A nanobody against a Neoehrlichia polymer-forming cytoskeletal family protein

The target, a polymer-forming cytoskeletal family protein from Neoehrlichia, or possibly one domain of it: MIDFIECEAFVTHHGNNAQDVQYHGNVNVDYNGTFNTNLQLSSEDMVGTHVHVDGVIHINDNTPYLKIHGDIETSQGISTGTGTFYHDIAGRIDDENNIVFQYDGSSEDIKFLFPQV

The starting nanobody, numbered sequentially along the chain: QVQLQESGGGLVQAGGSLRLSCKASGIPVILYIMTWYRQAPGKERELVALIQFLGITKTVDSVKGRFTISRDNVQNTVYLEMNNLKPEDTAVYYCNARRQRSTVQYWGQGTQVTVSS

A model of the two together, with the target as the first chain:
Amino acid sequence: MIDFIECEAFVTHHGNNAQDVQYHGNVNVDYNGTFNTNLQLSSEDMVGTHVHVDGVIHINDNTPYLKIHGDIETSQGISTGTGTFYHDIAGRIDDENNIVFQYDGSSEDIKFLFPQV
Amino acid sequence: QVQLQESGGGLVQAGGSLRLSCKASGIPVILYIMTWYRQAPGKERELVALIQFLGITKTVDSVKGRFTISRDNVQNTVYLEMNNLKPEDTAVYYCNARRQRSTVQYWGQGTQVTVSS
Repeated sequence: MIDFIECEAFVTHHGNNAQDVQYHGNVNVDYNGTFNTNLQLSSEDMVGTHVHVDGVIHINDNTPYLKIHGDIETSQGISTGTGTFYHDIAGRIDDENNIVFQYDGSSEDIKFLFPQV
Repeated sequence: QVQLQESGGGLVQAGGSLRLSCKASGIPVILYIMTWYRQAPGKERELVALIQFLGITKTVDSVKGRFTISRDNVQNTVYLEMNNLKPEDTAVYYCNARRQRSTVQYWGQGTQVTVSS
């Protein structure tokens, strides 16, 4: 069995008609720091899309970075063409020793949280 | 059975250096939050430094710039490099291991560090 570390991830798309759409899920990160998963719509009343996220967490000068590519896809894994992003997000270690990545942008917000408890 | 064995403590003059080692068996250190604590006589045990998943580190302000935590995943060993030692660094130093989202902790028996004037 390959061991992994879990994080909780949120992507909020700032989209059509000024309504935000949030996607959420758990992300398994291997010891190379890599991940590849789908985040599901947070609202159970919505169907038809997810956010596919892949990337890597790496360390530069003891600062963790999240290199993330994401795309809003149909349930069949086809890009919608309206929600592709790429970011390199600097993380921090909070007072509870969680590792937190936060990006607040005009097109999307991204949060990855590695809880310690 | 999990065991953590500290070594490398001793008596050193102020301004000197020591390297502590924590050799682990029964767990892979790469998947654990590995922490050095210290306890001086009559005081509460305090965190000194930790190394988390992917090698991200945290060091408390009182030893920042003087102490460095590191890890050797092949030897399954965690180190605390202590430089410019001061009498107030005198304590028993303990190695601790804990997984993400776990209340189970493993402790070594400690190694004495004594810094003379």

All structures and binding effects here come from computation rather than measurement.

The first candidate, Ile30Trp, is a probable wash in predicted binding. In the binder's CDR1, Ile30 lies against the target's Tyr31, and the larger indole also reaches target Asp3, Ile5 and Asp30. The extra contact brings no clear benefit, so the starting design remains the reference.

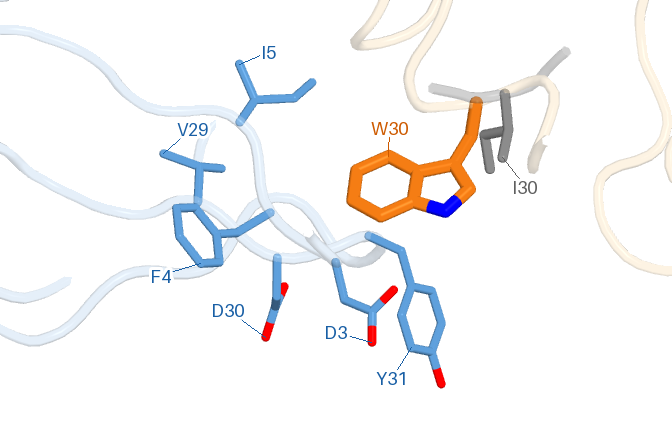
Ile30Trp near target Asp3, Ile5, Asp30 and Tyr31, with the old side chain gray, the new one orange and the target's residues blue. Here and below, any dashes link polar atoms that lie close in one sampled model; the description keeps to bonds found in a majority of the models.

When you put Ile30Tyr, Leu50Phe and Arg99Ser into the binder, predicted affinity falls. In the reference, Leu50 in CDR2 only grazes target Asn97, while Arg99 in CDR3 hydrogen-bonds to the backbone of target Phe4. Serine may be too short for that bond, but this candidate has no reliable pose to check.

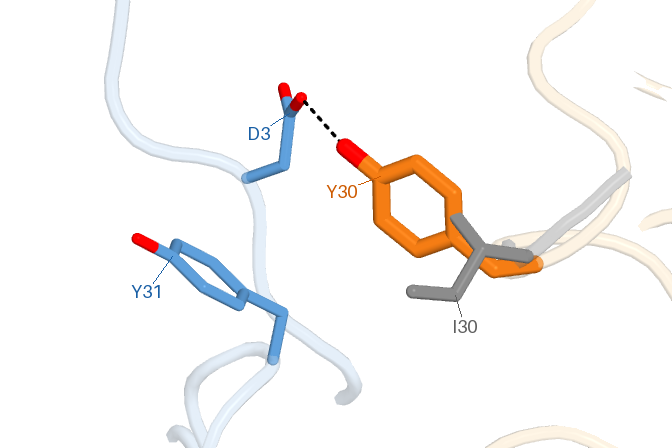
Ile30Tyr beside target Asp3 and Tyr31.

Arg101Lys, in CDR3, shows no real change in computed affinity. Lysine keeps the salt bridge to target Glu6, the packing on Pro115 and the backbone hydrogen bond with Gln116, losing only Val117. Either positive side chain seems to serve, and the reference keeps arginine.

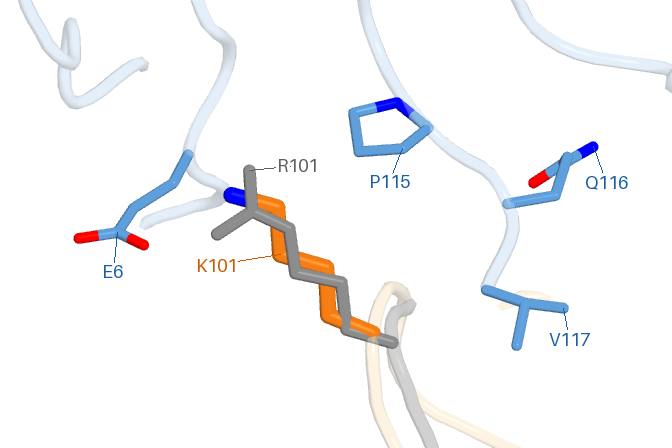
Arg101Lys among target Glu6, Pro115, Gln116 and Val117.

With Leu31Val, Leu50Pro and Arg98Ser, the complex is expected to form less readily, and no convincing pose emerges. Binder Leu31 had rested on target Asp3 and Tyr31, and Arg98 had bonded to the backbone of target Gln116. Shorter side chains might miss these partners, or proline might distort the binder's strand.

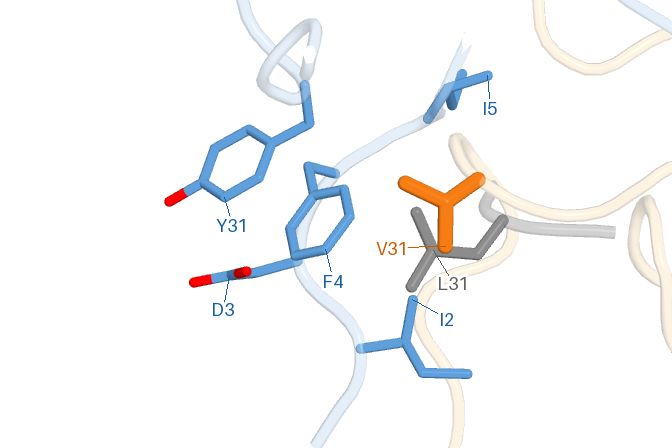
Leu31Val near target Asp3, Phe4, Ile5 and Tyr31.

For the CDR2 pair Phe53Val and Leu54Glu, predicted affinity falls steeply. The original residues cover a greasy patch, Phe53 on target Ile5, Val29 and Tyr31, and Leu54 on Ile57. Burying a carboxylate there would probably be costly, though the pose is uncertain and valine may contribute too.

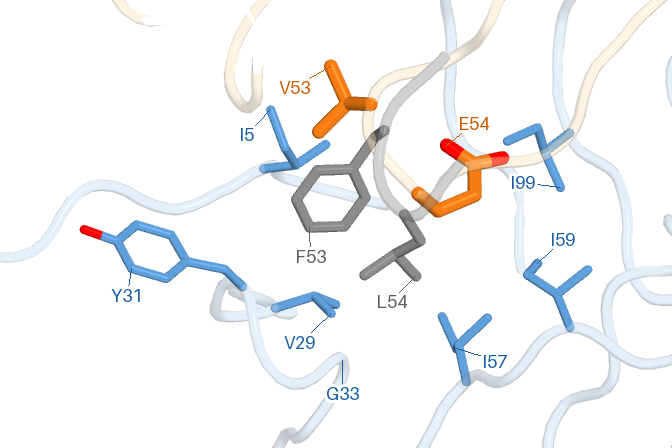
Leu54Glu and Phe53Val, laid onto the earlier pose, near target Ile5, Val29, Tyr31 and Ile57.

Set Ile30Trp with Ile33Leu against the reference, and the predicted advantage goes to the candidate. Trp30 spreads over the target as before, and Leu33, also in CDR1, meets target Gln116 just as isoleucine did. Binder Leu54 gains target Ile99 and Phe114. Since tryptophan alone was neutral, Leu33 seems to matter, alone or in partnership, perhaps by reseating CDR2. This becomes the reference.

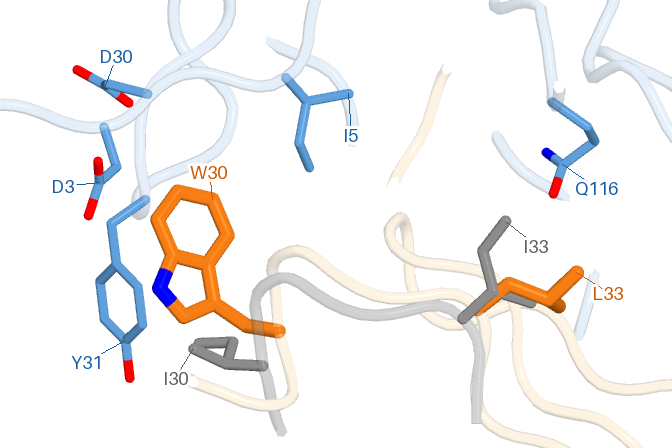
Ile30Trp and Ile33Leu with target Asp3, Ile5, Tyr31 and Gln116.

Phe53Ile is a probable improvement in modelled binding. In the current reference, binder Phe53 sits on target Ile5, Ile99 and Phe114, and isoleucine keeps Ile5 and Phe114. Lost contact does not explain a gain, but the compact, branched side chain may fit more comfortably. Ile53 joins the reference.

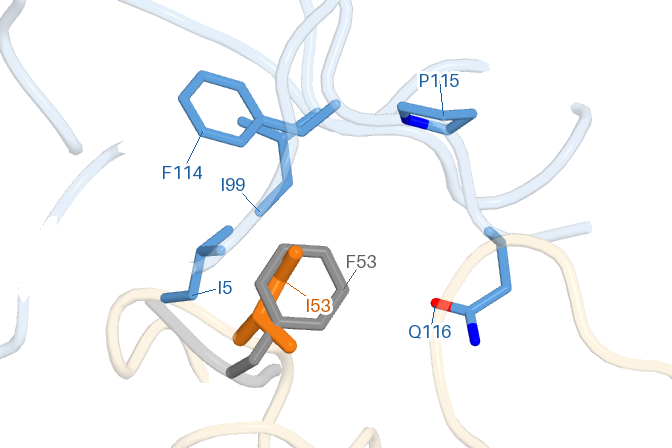
Phe53Ile against target Ile5, Ile99 and Phe114.

Put in Leu31Arg and Gln52Thr, and predicted affinity drops. Arg31 gains a hydrogen bond to the backbone of target Phe4 but gives up leucine's packing on Ile5. In CDR2, Thr52 stays on target Ile99 without glutamine's bonds to Asn97 and Gln116. Binder Ile53 and Ile56 also lose target Phe114 and Ile99, respectively, so poorer hydrophobic packing may be the cost.

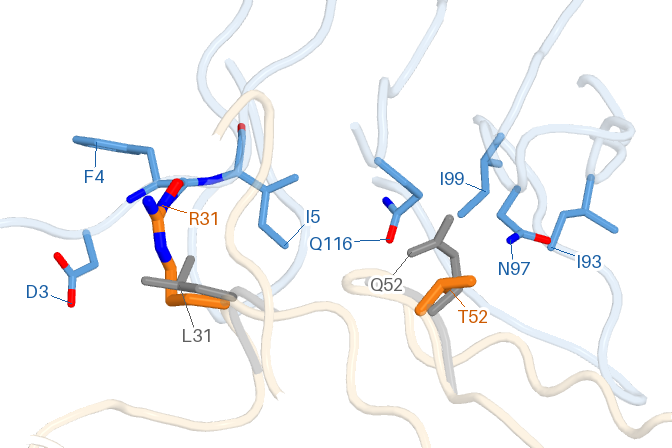
Leu31Arg and Gln52Thr near target Phe4, Ile5, Asn97, Ile99 and Gln116.

Gly55Ala, Thr57Pro and Arg101Glu bring a large loss in computed affinity, with no dependable pose. In CDR2, Gly55 had brushed target Asn62 and Thr57 had hydrogen-bonded to it. Proline lacks both a hydroxyl and a backbone NH, and glutamate would face target Glu6 with like charge. Either could be damaging.

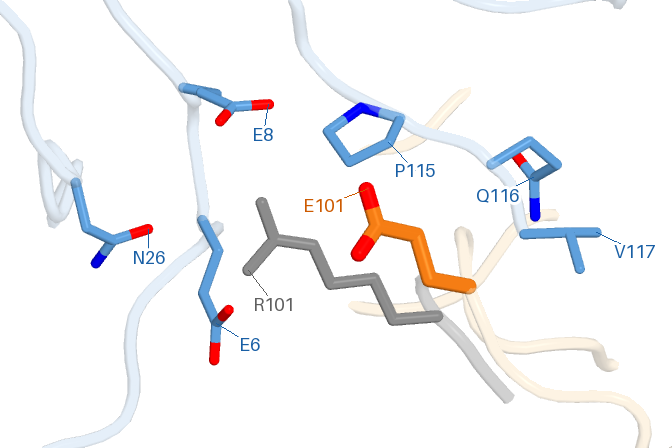
Arg101Glu, laid onto the earlier pose, near target Glu6, Glu8 and Pro115.

If the binder takes Leu31Ala, Leu54Ile and Thr57Val, the complex is predicted to form far less readily. The new pose is unresolved. Alanine probably cannot cover target Asp3, Phe4 and Ile5, isoleucine changes the shape offered to Ile57, Ile99 and Phe114, and valine lacks threonine's hydroxyl for Asn62.

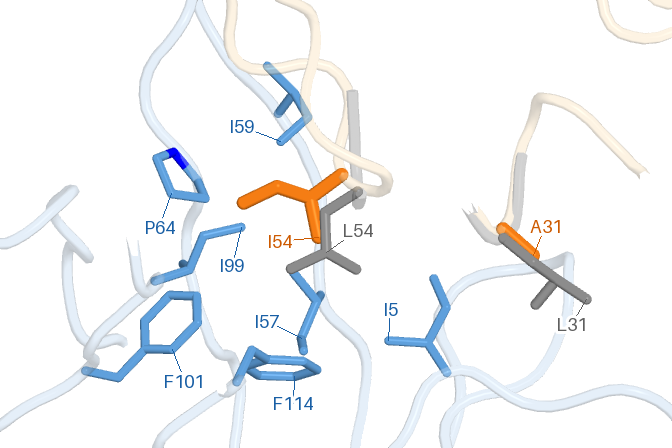
Leu54Ile and Leu31Ala, laid onto the earlier pose, near target Ile5, Ile57, Ile99 and Phe114.

For Leu54Pro with Arg98Leu, expected affinity falls sharply, and the binder finds no trustworthy placement. Binder Arg98 by now only skims target Gln116 and Val117, whereas Leu54 lies in the hydrophobic patch. That makes proline the likelier culprit, though it is not tested alone.

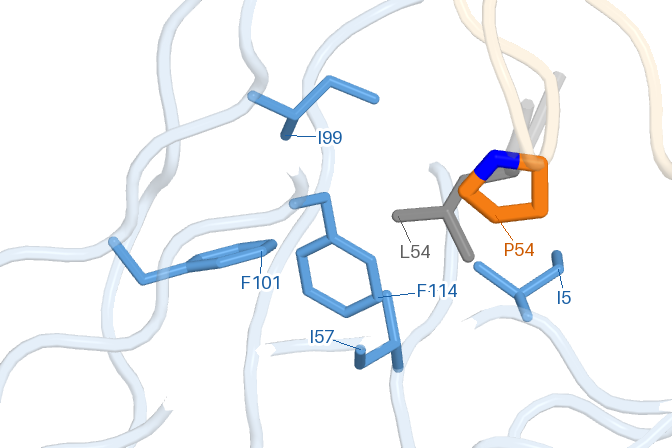
Leu54Pro, laid onto the earlier pose, near target Ile57, Ile99 and Phe114.

Gln100Ile against the reference gives the reference a large predicted advantage. This CDR3 glutamine hydrogen-bonds to the backbone of target Glu6 and Pro115, while isoleucine hardly reaches Pro115 and Gln116. Binder Ile53 and Ile56 also slip off target Phe114 and Ile59, respectively. The amide appears to anchor the wider interface.

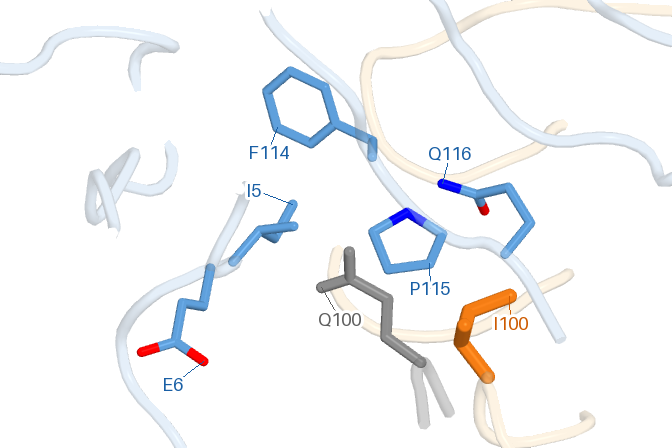
Gln100Ile near target Glu6, Pro115 and Gln116.

Ile56Tyr with Gln100Pro is a probable severe impairment in modelled binding, leaving no credible pose. Binder Ile56, in CDR2, had packed against target Ile59, Pro64, Ile93 and Ile99. Losing the Gln100 amide could account for the result, so it says little about tyrosine.

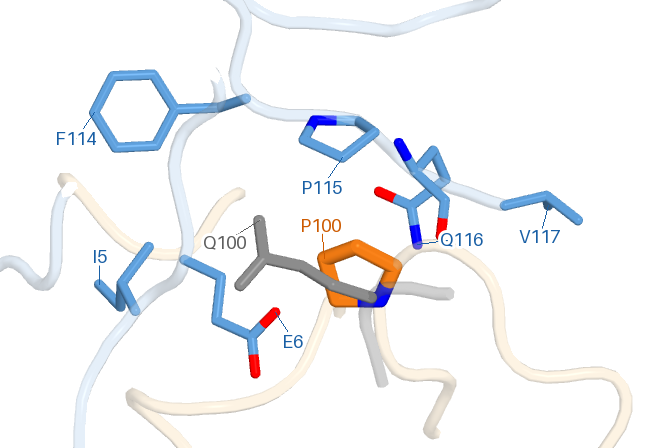
Gln100Pro, laid onto the earlier pose, near target Glu6 and Pro115.

When you introduce Ile56Thr and Gln100Ala, predicted affinity falls a long way, and the placement is again uncertain. Threonine offers less nonpolar surface to the target's isoleucines, and alanine cannot replace glutamine's hydrogen bonds. The effects are not separable, but the result fits a need for Gln100.

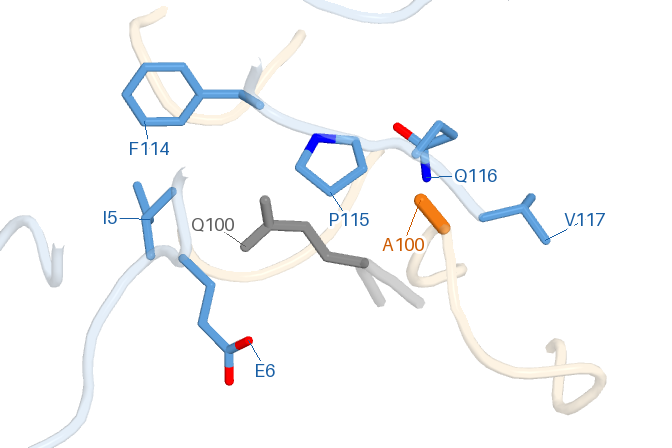
Gln100Ala, laid onto the earlier pose, near target Glu6 and Pro115.

Gln52Ile, Leu54Phe and Ile56Tyr yield a large gain in computed affinity. Ile52 gives up glutamine's hydrogen bonds and packs on target Ile99 and Gln116. Phe54 keeps leucine's partners and adds target Ile5, Val29 and Ile59. Tyr56 retains target Ile93 and meets Asn62, leaving Ile59, Pro64 and Ile99, while binder Ile53 picks up Ile99. Fuller coverage of the hydrophobic patch is a plausible reason, though no single swap can take the credit. All three enter the reference.

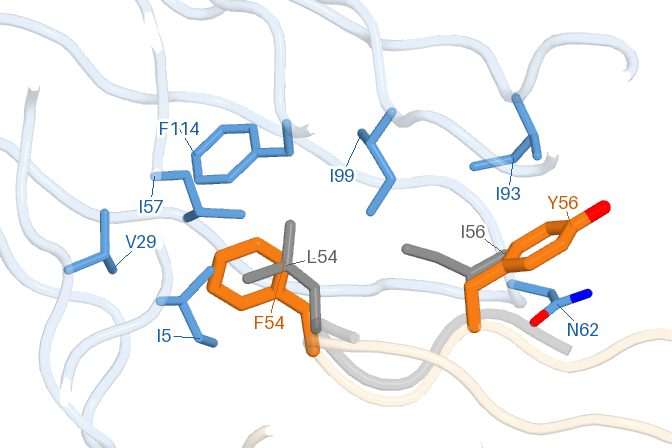
Leu54Phe and Ile56Tyr among target Ile5, Val29, Ile57, Asn62, Ile93, Ile99 and Phe114.

With Phe54Tyr and Tyr56Phe, the complex is expected to form much less readily, and no firm pose is found. In effect, a hydroxyl moves from the ring beside target Asn62 and Ile93 to the ring surrounded by nonpolar side chains. Burying it without a partner may be the trouble, although its removal from position 56 could also matter.

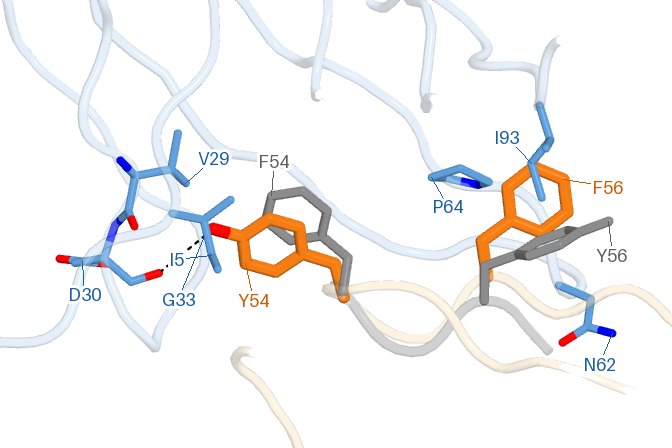
Phe54Tyr and Tyr56Phe near target Ile5, Val29, Asn62 and Ile93.

For Ile53Phe, predicted affinity falls relative to the reference. The ring keeps target Ile5, Ile99 and Phe114 and adds Gln116, but binder Ile52 loses its own contact with Gln116. This suggests crowding, and agrees with the earlier preference for isoleucine.

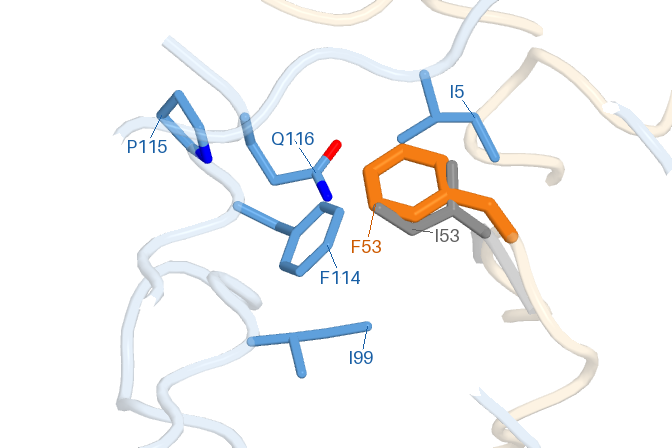
Ile53Phe beside target Ile5, Ile99, Phe114 and Gln116.

Between Arg101Gly and the reference, predicted binding favors the reference. Glycine forfeits the salt bridge to target Glu6 and the packing on Pro115, merely brushing Val117. Binder Gln100 gains a backbone bond with target Gln116 but stops packing on Glu6. Since lysine was tolerated, a long, positive side chain seems to be what counts.

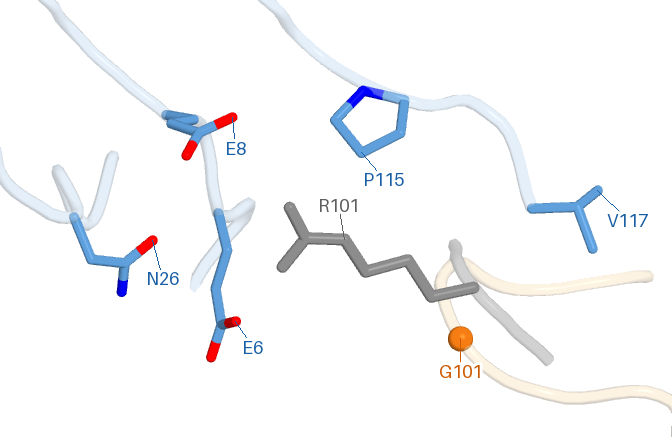
Arg101Gly near target Glu6, Pro115 and Val117.

Ile52His with Arg99Ile is a probable major impairment in modelled binding, with no well-defined pose. Histidine brings a polar ring to where binder Ile52 rests on target Ile99 and Gln116. The other swap removes the guanidinium available to bond with the backbone of target Phe4. Either or both may be responsible.

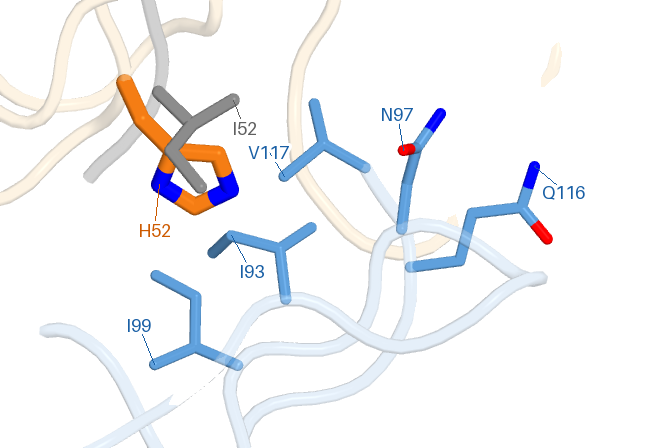
Ile52His near target Asn97, Ile99 and Gln116.

The best design overall carries Ile30Trp, Ile33Leu, Gln52Ile, Phe53Ile, Leu54Phe and Ile56Tyr. Its interface is confidently modelled, and it is predicted to bind far better than the start.

Its sequence: QVQLQESGGGLVQAGGSLRLSCKASGIPVWLYLMTWYRQAPGKERELVALIIIFGYTKTVDSVKGRFTISRDNVQNTVYLEMNNLKPEDTAVYYCNARRQRSTVQYWGQGTQVTVSS

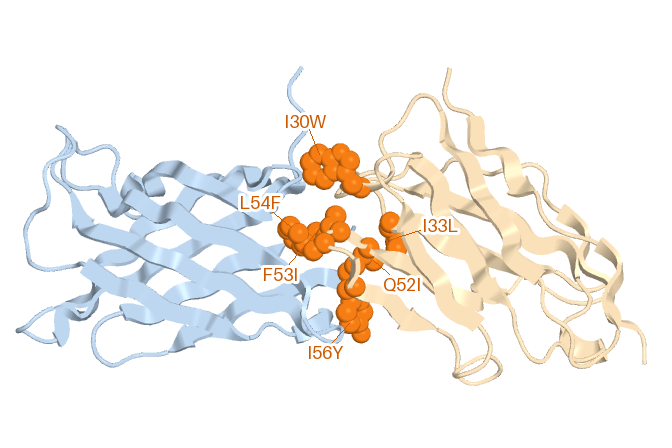
The whole final complex, with the target pale blue, the binder pale orange and the side chains that differ from the start as orange spheres.

The predictions favor a hydrophobic CDR2 over the target's strand residues Ile5, Val29, Ile57, Ile59, Ile99 and Phe114. Binder Phe54 spans this patch, with isoleucine preferred to phenylalanine at 53. Ile52 and Tyr56 flank them, though their benefit is known only in combination with Phe54. In CDR1, Trp30 and Leu31 cover the target around Asp3 and Ile5, and tryptophan helps only in the company of Leu33.

Around that core, the predictions favor keeping the binder's polar anchors: glutamine at 100 for the backbone of target Glu6 and Pro115, and arginine or lysine at 101 for the Glu6 carboxylate. Binder Thr57, Lys58 and Arg99 bond to target Asn62, Asn97 and Phe4, respectively, but none is tested alone. The clearest things to avoid are losing the amide at 100, stripping the side chain from 101 and putting phenylalanine at 53. On the weaker evidence of combined swaps, the predictions also discourage a charge or hydroxyl at 54, an acid at 101 and prolines at the interface.